User: The target is a bacterial ThiS family protein.

Target sequence: MSVRIRVHPLLQELAKDQEIVEIEGENVGECLWNLDKKIPGMAENLFDRNGKLLKHIEIFVNGKTAFPNELTTVVTDGDEISLLILLAGG

Starting minibinder: SAELRRLAKLYVENLMMLSRIMIIHEMRRRAEPDGETDRRISAAFSRILGRLGSIARQMERVINQ

Predicted structure:
């Protein structure tokens, strides 16, 4: 059972320039935490201290927004999760 | 200069965000219509285009000093 996570370009240095990482999980939240297990440091870029998705992170599954219940959005084998980071400019 | 290098880095980062949005938009075109997705993609486009413009103006000011 495999879901593809398309890593945002701003996070590709953590992922050693991998654009696509294959992850197991039954929903977006599970996939993102399993991504952190595979690539340590990833969760700090995706979640706040309470385990909530950071507000500037957009999640899409097969091109459809997972907003507003991002983490509980169901995924199945072959789905692609896209991460979009919309940080305010410094 | 260090300031110009910083601004150029920010510019490239925003281009990478735009590139990501375009990939998501293409996937969305193959899916059924979804107004919330359209709204969020459109908002992201507008935000990033605004940032690119602002950074370009800042770089121009630095070059002209």
């Amino acid at each position: 059972m495999s879901v593809r996570i398309r890593v945002h370009p701003l996070l590709q240095e953590l992922a050693k320039d991998q654009e696509i990482v294959e992850i197991e999980g039954e929903n977006v939240g599970e996939c993102l935490w399993n991504l952190d297990k595979k690539i340590p440091g990833m969760a700090e870029n995706l979640f706040d201290r309470n385990g909530k998705l950071l507000k500037h992170i957009e999640i899409f599954v097969n091109g459809k927004t997972a907003f507003p219940n991002e983490l509980t959005t169901v995924v199945t084998d072959g789905d692609e999760i896209s991460l979009l980071i919309l940080l305010a400019g410094g | 200069s260090a300031e110009l290098r910083r601004l150029a880095k920010l510019y490239v980062e925003n281009l990478m965000m735009l590139s990501r949005i375009m990939i998501i938009h293409e996937m969305r075109r193959r899916a059924e219509p979804d107004g919330e997705t359209d709204r969020r993609i459109s908002a992201a486009f507008s935000r990033i285009l605004g940032r690119l413009g602002s950074i370009a103006r800042q770089m121009e000011r630095v070059i002209n000093q």

Advisor: The structures and binding effects here are predicted, not measured, and may be mistaken.

User: What does R51N do to the starting binder?

Advisor: R51N scores above the start and is carried forward. On the binder's second helix, R51 hydrogen-bonds to the backbone of target L86 and L87 and rests against L87 and A88. Asparagine bonds to the backbone of target L87 and G89 and touches G89. A short amide may suit this loop near the target's C-terminus better than a long, flexible arginine.

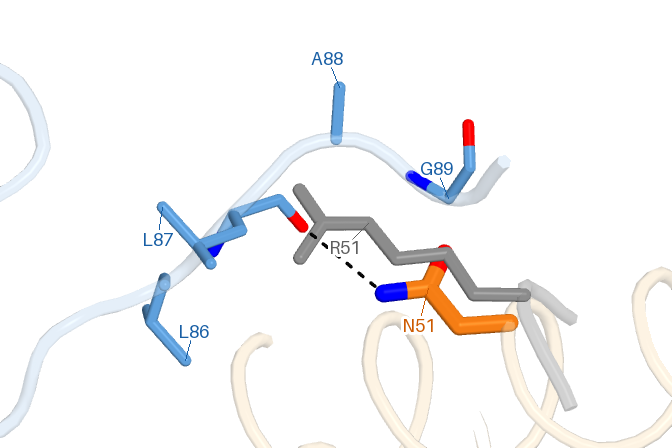
R51N beside target L86, L87, A88 and G89, with the old side chain gray, the new one orange and target residues blue. The close-ups each come from a single predicted structure, whose polar contacts are dashed; a bond that most other predictions lack is treated as absent in the text.

User: What happens on adding R40Y?

Advisor: With R40Y, predicted affinity is far lower, so R40 stays. This second-helix arginine forms a salt bridge with target E58 and lies against T65 and F67. The tyrosine design cannot be placed reliably on the target, so poor room for its large ring is only a guess.

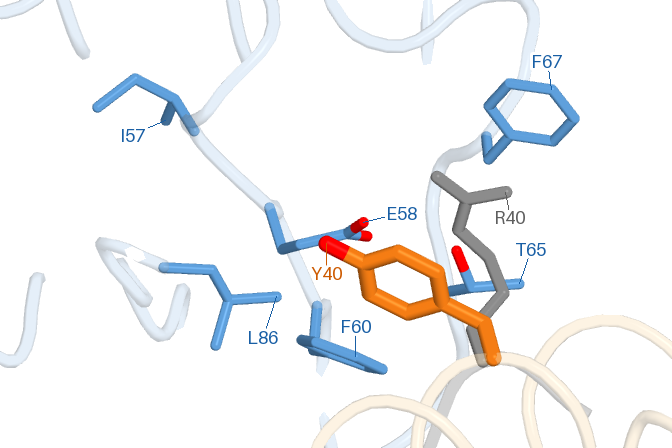
R40Y overlaid on the earlier design's pose, near target E58, F60, T65 and F67.

User: And M17S, on the first helix?

Advisor: M17S comes out far ahead in the prediction and joins R51N in the best design so far. Methionine leans on target H8 and L86, whereas serine hydrogen-bonds to H8 and the backbone of I85. Binder N14 also gains a bond to the backbone of target A88, and binder M16 reaches target L10. The small hydroxyl side chain probably satisfies polar groups while letting the helix settle closer.

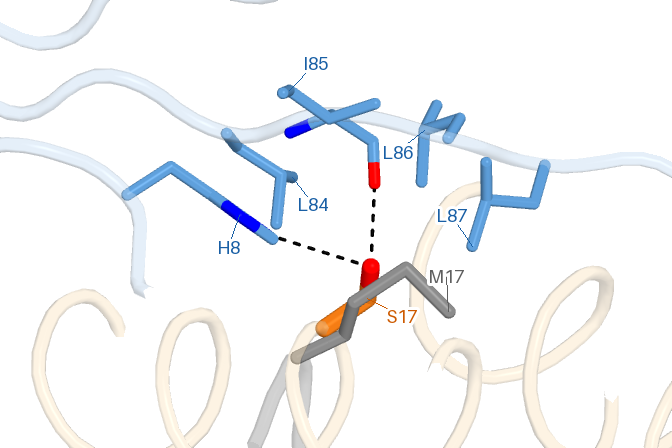
M17S with target H8 and L84 through L87.

User: How does R47W compare?

Advisor: R47W scores about level with the best design so far and is not kept. Both side chains at this second-helix position touch target L86 and bond to the backbone of L87. Tryptophan adds packing against target L87, and binder A44 meets target L86, but binder N14, I55 and Q58 lose contacts with target A88 or G89. The gains and losses may cancel.

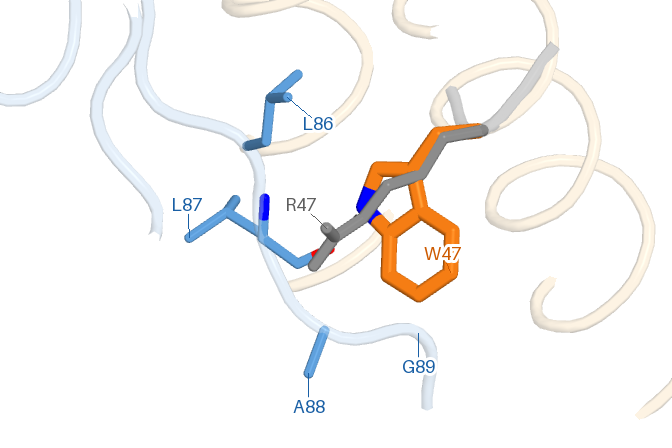
R47W alongside target L86 through G89.

User: What about R28S?

Advisor: Predicted affinity is higher with R28S, which is carried forward. Late in the binder's first helix, arginine only grazes target G63, while serine fits against it, although binder T37 loses its packing with target T65. Glycine leaves the target's backbone exposed, and a small side chain may approach it more easily.

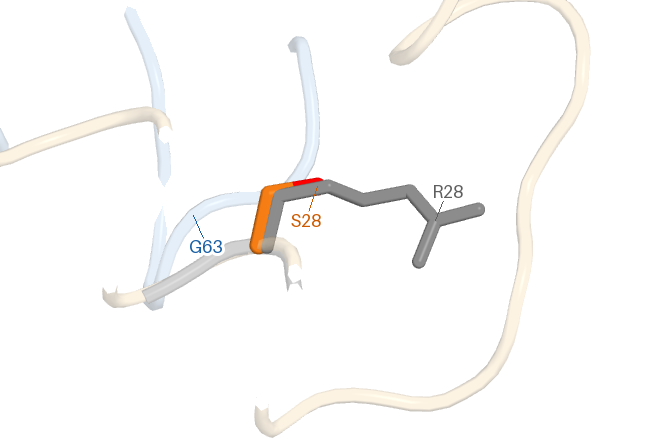
R28S opposite target G63.

User: Does reversing a charge with R20E matter?

Advisor: R20E leaves predicted affinity about the same, so R20 remains. From the first helix, arginine bonds to the backbone of target R6 and V7 and forms a salt bridge with E19. Glutamate loses these but keeps the packing against target R6, H8, P9 and L84, and binder I23 picks up target R6. Arginine's polar contacts therefore seem to bring little net benefit.

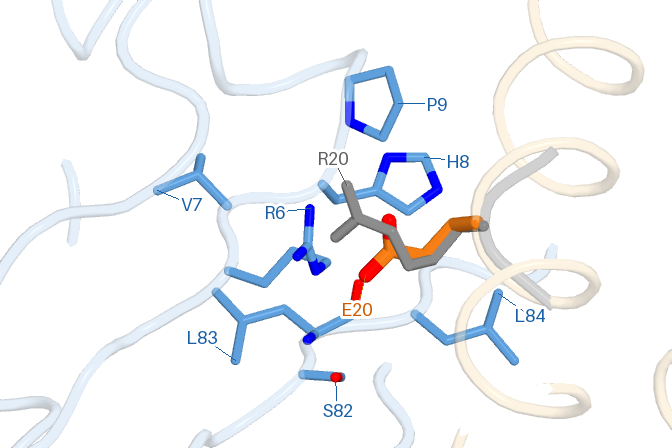
R20E among target R6, V7, H8, P9 and L84.

User: How does M16Y fare?

Advisor: M16Y comes out behind in the prediction and is dropped. Methionine on the first helix covers target P9 and L10, while tyrosine shifts to H8 and P9. Binder N14 and R47 lose their bonds to the backbone of target A88 and L87, and binder R20 leaves target P9. The bulky ring may nudge the binder out of position.

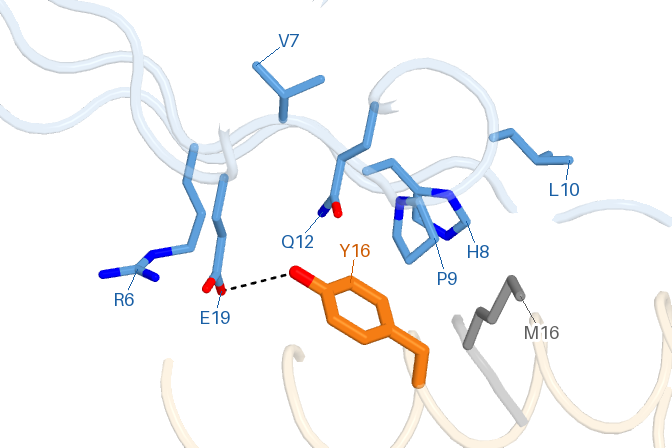
M16Y near target H8, P9 and L10.

User: What is the effect of I21K?

Advisor: I21K scores far below the best design so far, and I21 stays. This first-helix isoleucine makes a hydrophobic contact with target L84. No dependable binding arrangement emerges for the lysine design, but burying a charge against leucine is a plausible cost.

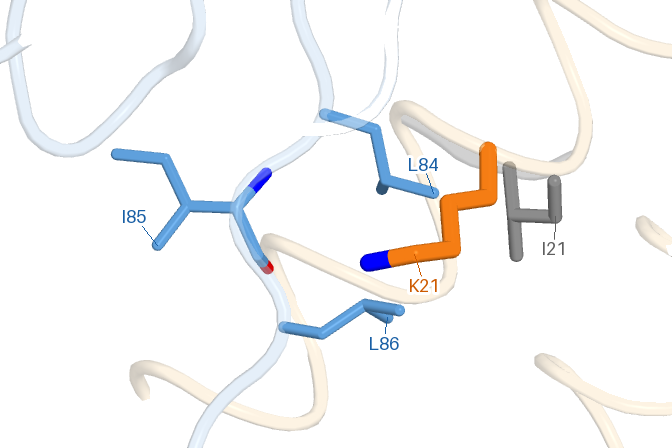
I21K superimposed on the earlier design's pose, with target L84, I85 and L86.

User: And I41F, on the second helix?

Advisor: For I41F, predicted affinity is lower, so isoleucine is retained. Either side chain contacts target F60. Binder M27 and S28 gain contacts with target G63, as does binder T37 with target T65, while binder R20 loses its bond to the backbone of target R6. These shifts do not clearly explain the decline.

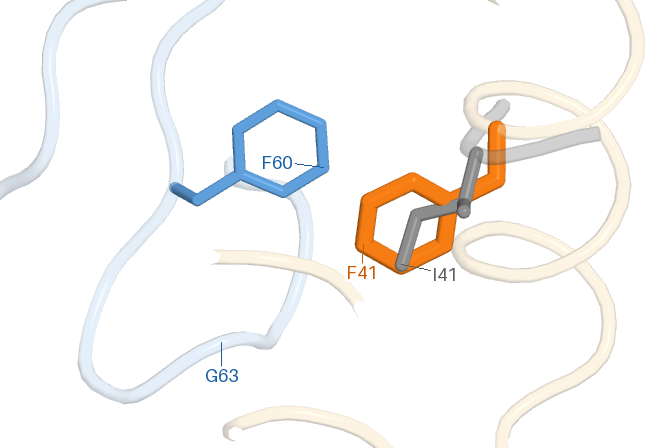
I41F with target F60 and G63.

User: Where does I24R land?

Advisor: I24R comes out far behind in the prediction and is discarded. I24, on the binder's first helix, sits against F60 and S82 on the target's strands. The arginine design has no trustworthy modelled placement. A long, charged side chain probably suits the nonpolar face of that phenylalanine poorly.

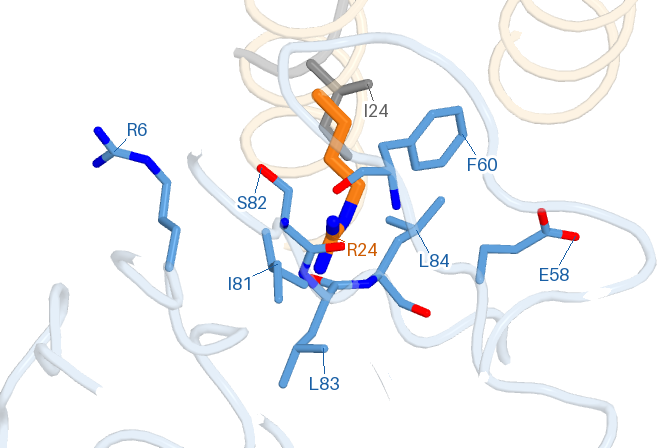
I24R laid over the earlier design's pose, near target F60, S82 and L84.

User: What does R40K change?

Advisor: R40K roughly ties with the best design so far in the prediction, and arginine stays. Lysine preserves the salt bridge to target E58 and the packing with T65 and F67, adding a contact with F60. One flexible, positive side chain appears to stand in for the other.

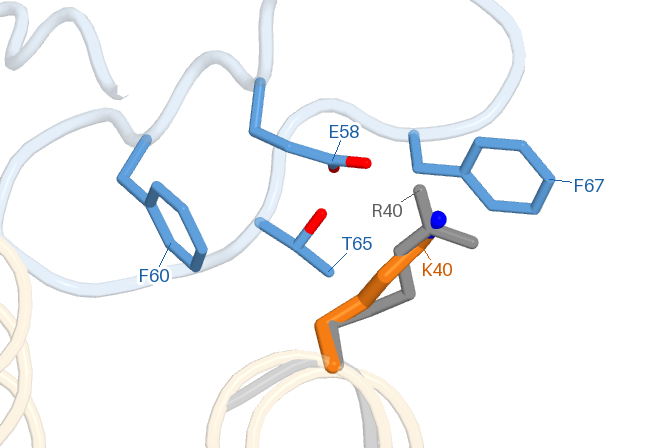
R40K beside target E58, F60, T65 and F67.

User: What about R20A?

Advisor: R20A scores above the best design so far and is kept. Alanine gives up arginine's bonds to target R6, V7 and E19 and only brushes H8, P9 and L84, while binder I23 gains contact with target R6. That gain also appears with R20E, so it is unlikely to be the whole explanation. Perhaps accommodating a larger polar side chain here costs more than its contacts return.

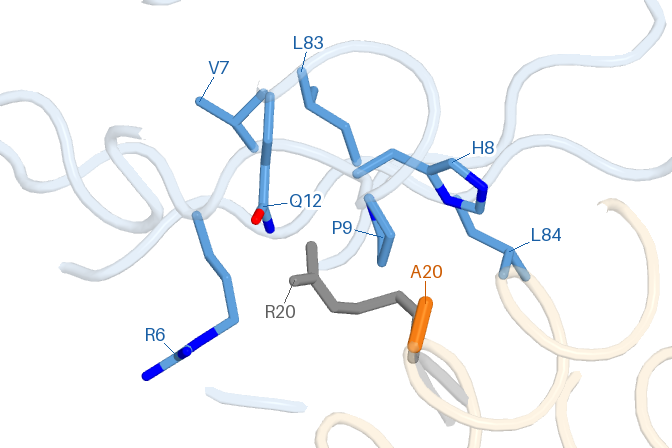
R20A facing target R6, V7, H8, P9 and L84.

User: How does the R40M design do?

Advisor: Predicted affinity is essentially unchanged by R40M, which is not adopted. Methionine replaces the salt bridge to target E58 with simple packing and still lies along T65 and F67. This suggests that a positive charge is dispensable at this position.

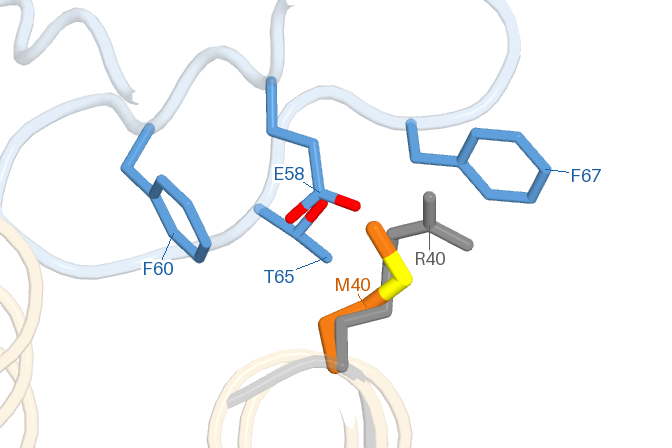
R40M next to target E58, F60, T65 and F67.

User: And S28L?

Advisor: S28L comes out behind in the prediction, so serine stays. Serine nestles against target G63, whereas leucine hardly reaches it. Binder M27 gains contact with target N62, and binder T37 with target F60 and T65, without making up the difference. With both arginine and leucine trailing serine, small size seems to matter beside this loop.

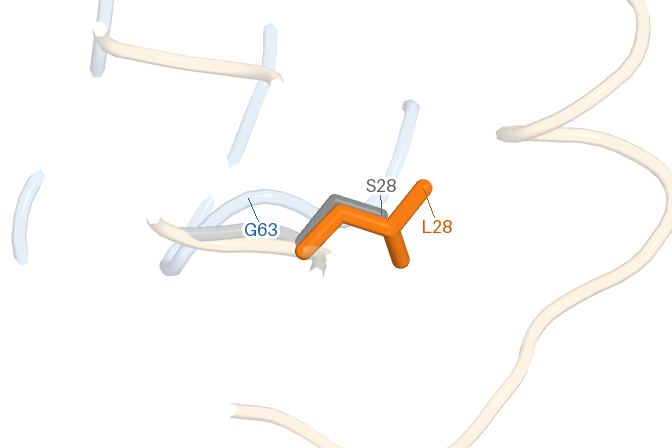
S28L across from target G63.

User: What comes of A20N?

Advisor: A20N scores below the best design so far, which keeps alanine. Where alanine makes only glancing contact, asparagine presses against target H8 and P9 and bonds to the backbone of L83. Binder M27 also meets target N62. The added contacts do not explain the loss, though stripping water from the amide may cost more than its bond repays.

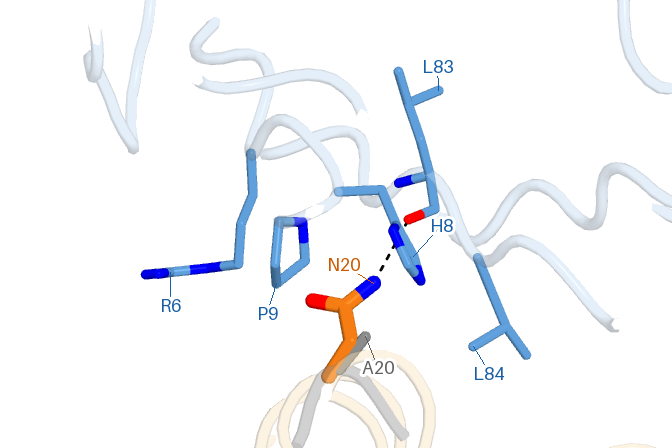
A20N among target H8, P9, L83 and L84.

User: Does N14E make a difference?

Advisor: N14E comes out about even in the prediction and is left out. On the first helix, asparagine bonds to the backbone of target A88, while glutamate rests against L87 instead. Binder N51 loses its bonds to target A88 and G89, and binder I55 also leaves target G89. That exact set of contacts with the target's tail appears not to be essential.

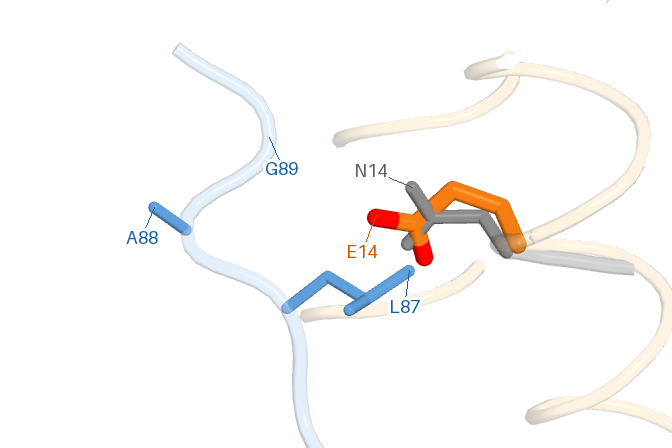
N14E beside target L87, A88 and G89.

User: What happens with R40H?

Advisor: R40H scores about the same as the best design so far, so arginine remains. Histidine trades the salt bridge with target E58 for a hydrogen bond and maintains contact with T65 and F67. A small ring is tolerated, which hints that tyrosine's difficulty lies in its greater size or its shape.

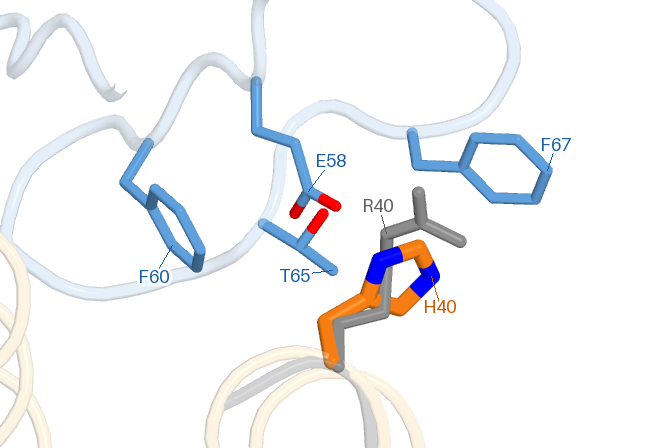
R40H with target E58, F60, T65 and F67.

User: And S17I?

Advisor: Predicted affinity is lower with S17I, and serine is retained. Isoleucine touches target H8, L10 and L87 but cannot make serine's hydrogen bond to the backbone of I85. Binder A20, I24 and M27 gain packing, yet binder N14 and N51 lose bonds to target A88, and binder M16 loses target L10. As with methionine, a larger nonpolar group seems a poor substitute for the hydroxyl.

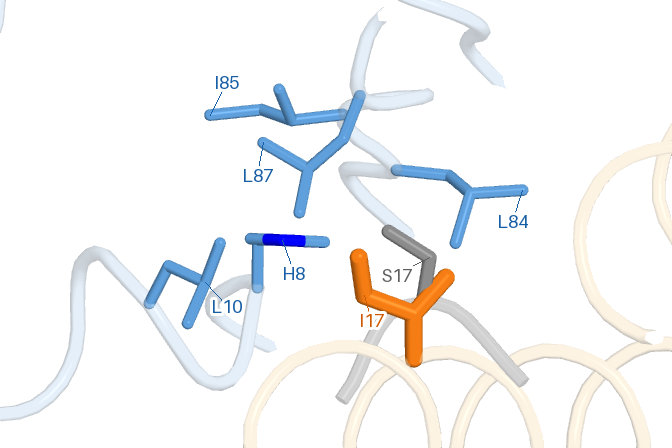
S17I near target H8, L10, I85 and L87.

User: Which design is best overall, and what does this target want from a binder?

Advisor: The best design carries the mutations M17S, R20A, R28S and R51N. Its predicted affinity is far higher than that of the start, and its interface is modelled with confidence.

Final sequence: SAELRRLAKLYVENLMSLSAIMIIHEMSRRAEPDGETDRRISAAFSRILGNLGSIARQMERVINQ

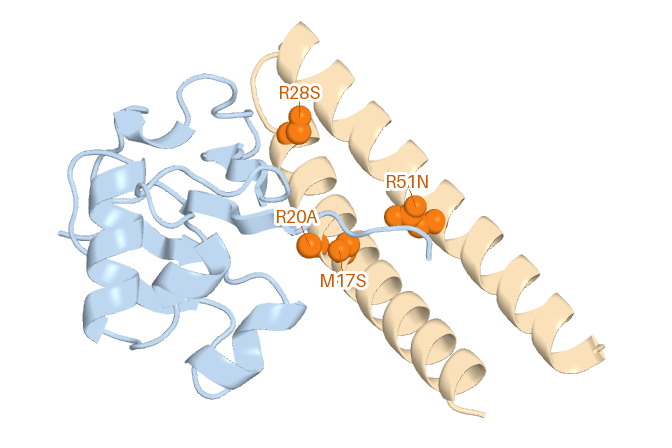
The whole final complex, with the target pale blue, the binder pale orange and side chains that differ from the start as orange spheres.

The predictions favor a hydrophobic center, with binder I21 against target L84 and binder I24 and I41 against target F60. Lysine at 21 or arginine at 24 carries a large predicted penalty. Aromatic replacements are disfavored at binder I41 and at binder M16, which covers target P9 and L10.

Around that center, the predictions favor short binder side chains: serine at 17 to bond with the backbone of target I85, alanine at 20, serine at 28 against target G63, and asparagine at 51 to bond with the backbone of target L87 through G89. The longer side chains tried at these positions all score lower, even when they add contacts.

Binder position 40 is more permissive, accepting arginine, lysine, methionine or histidine against target E58, T65 and F67, but tyrosine is one to avoid. Glutamate at binder position 14 and tryptophan at 47 are tolerated, with no predicted gain.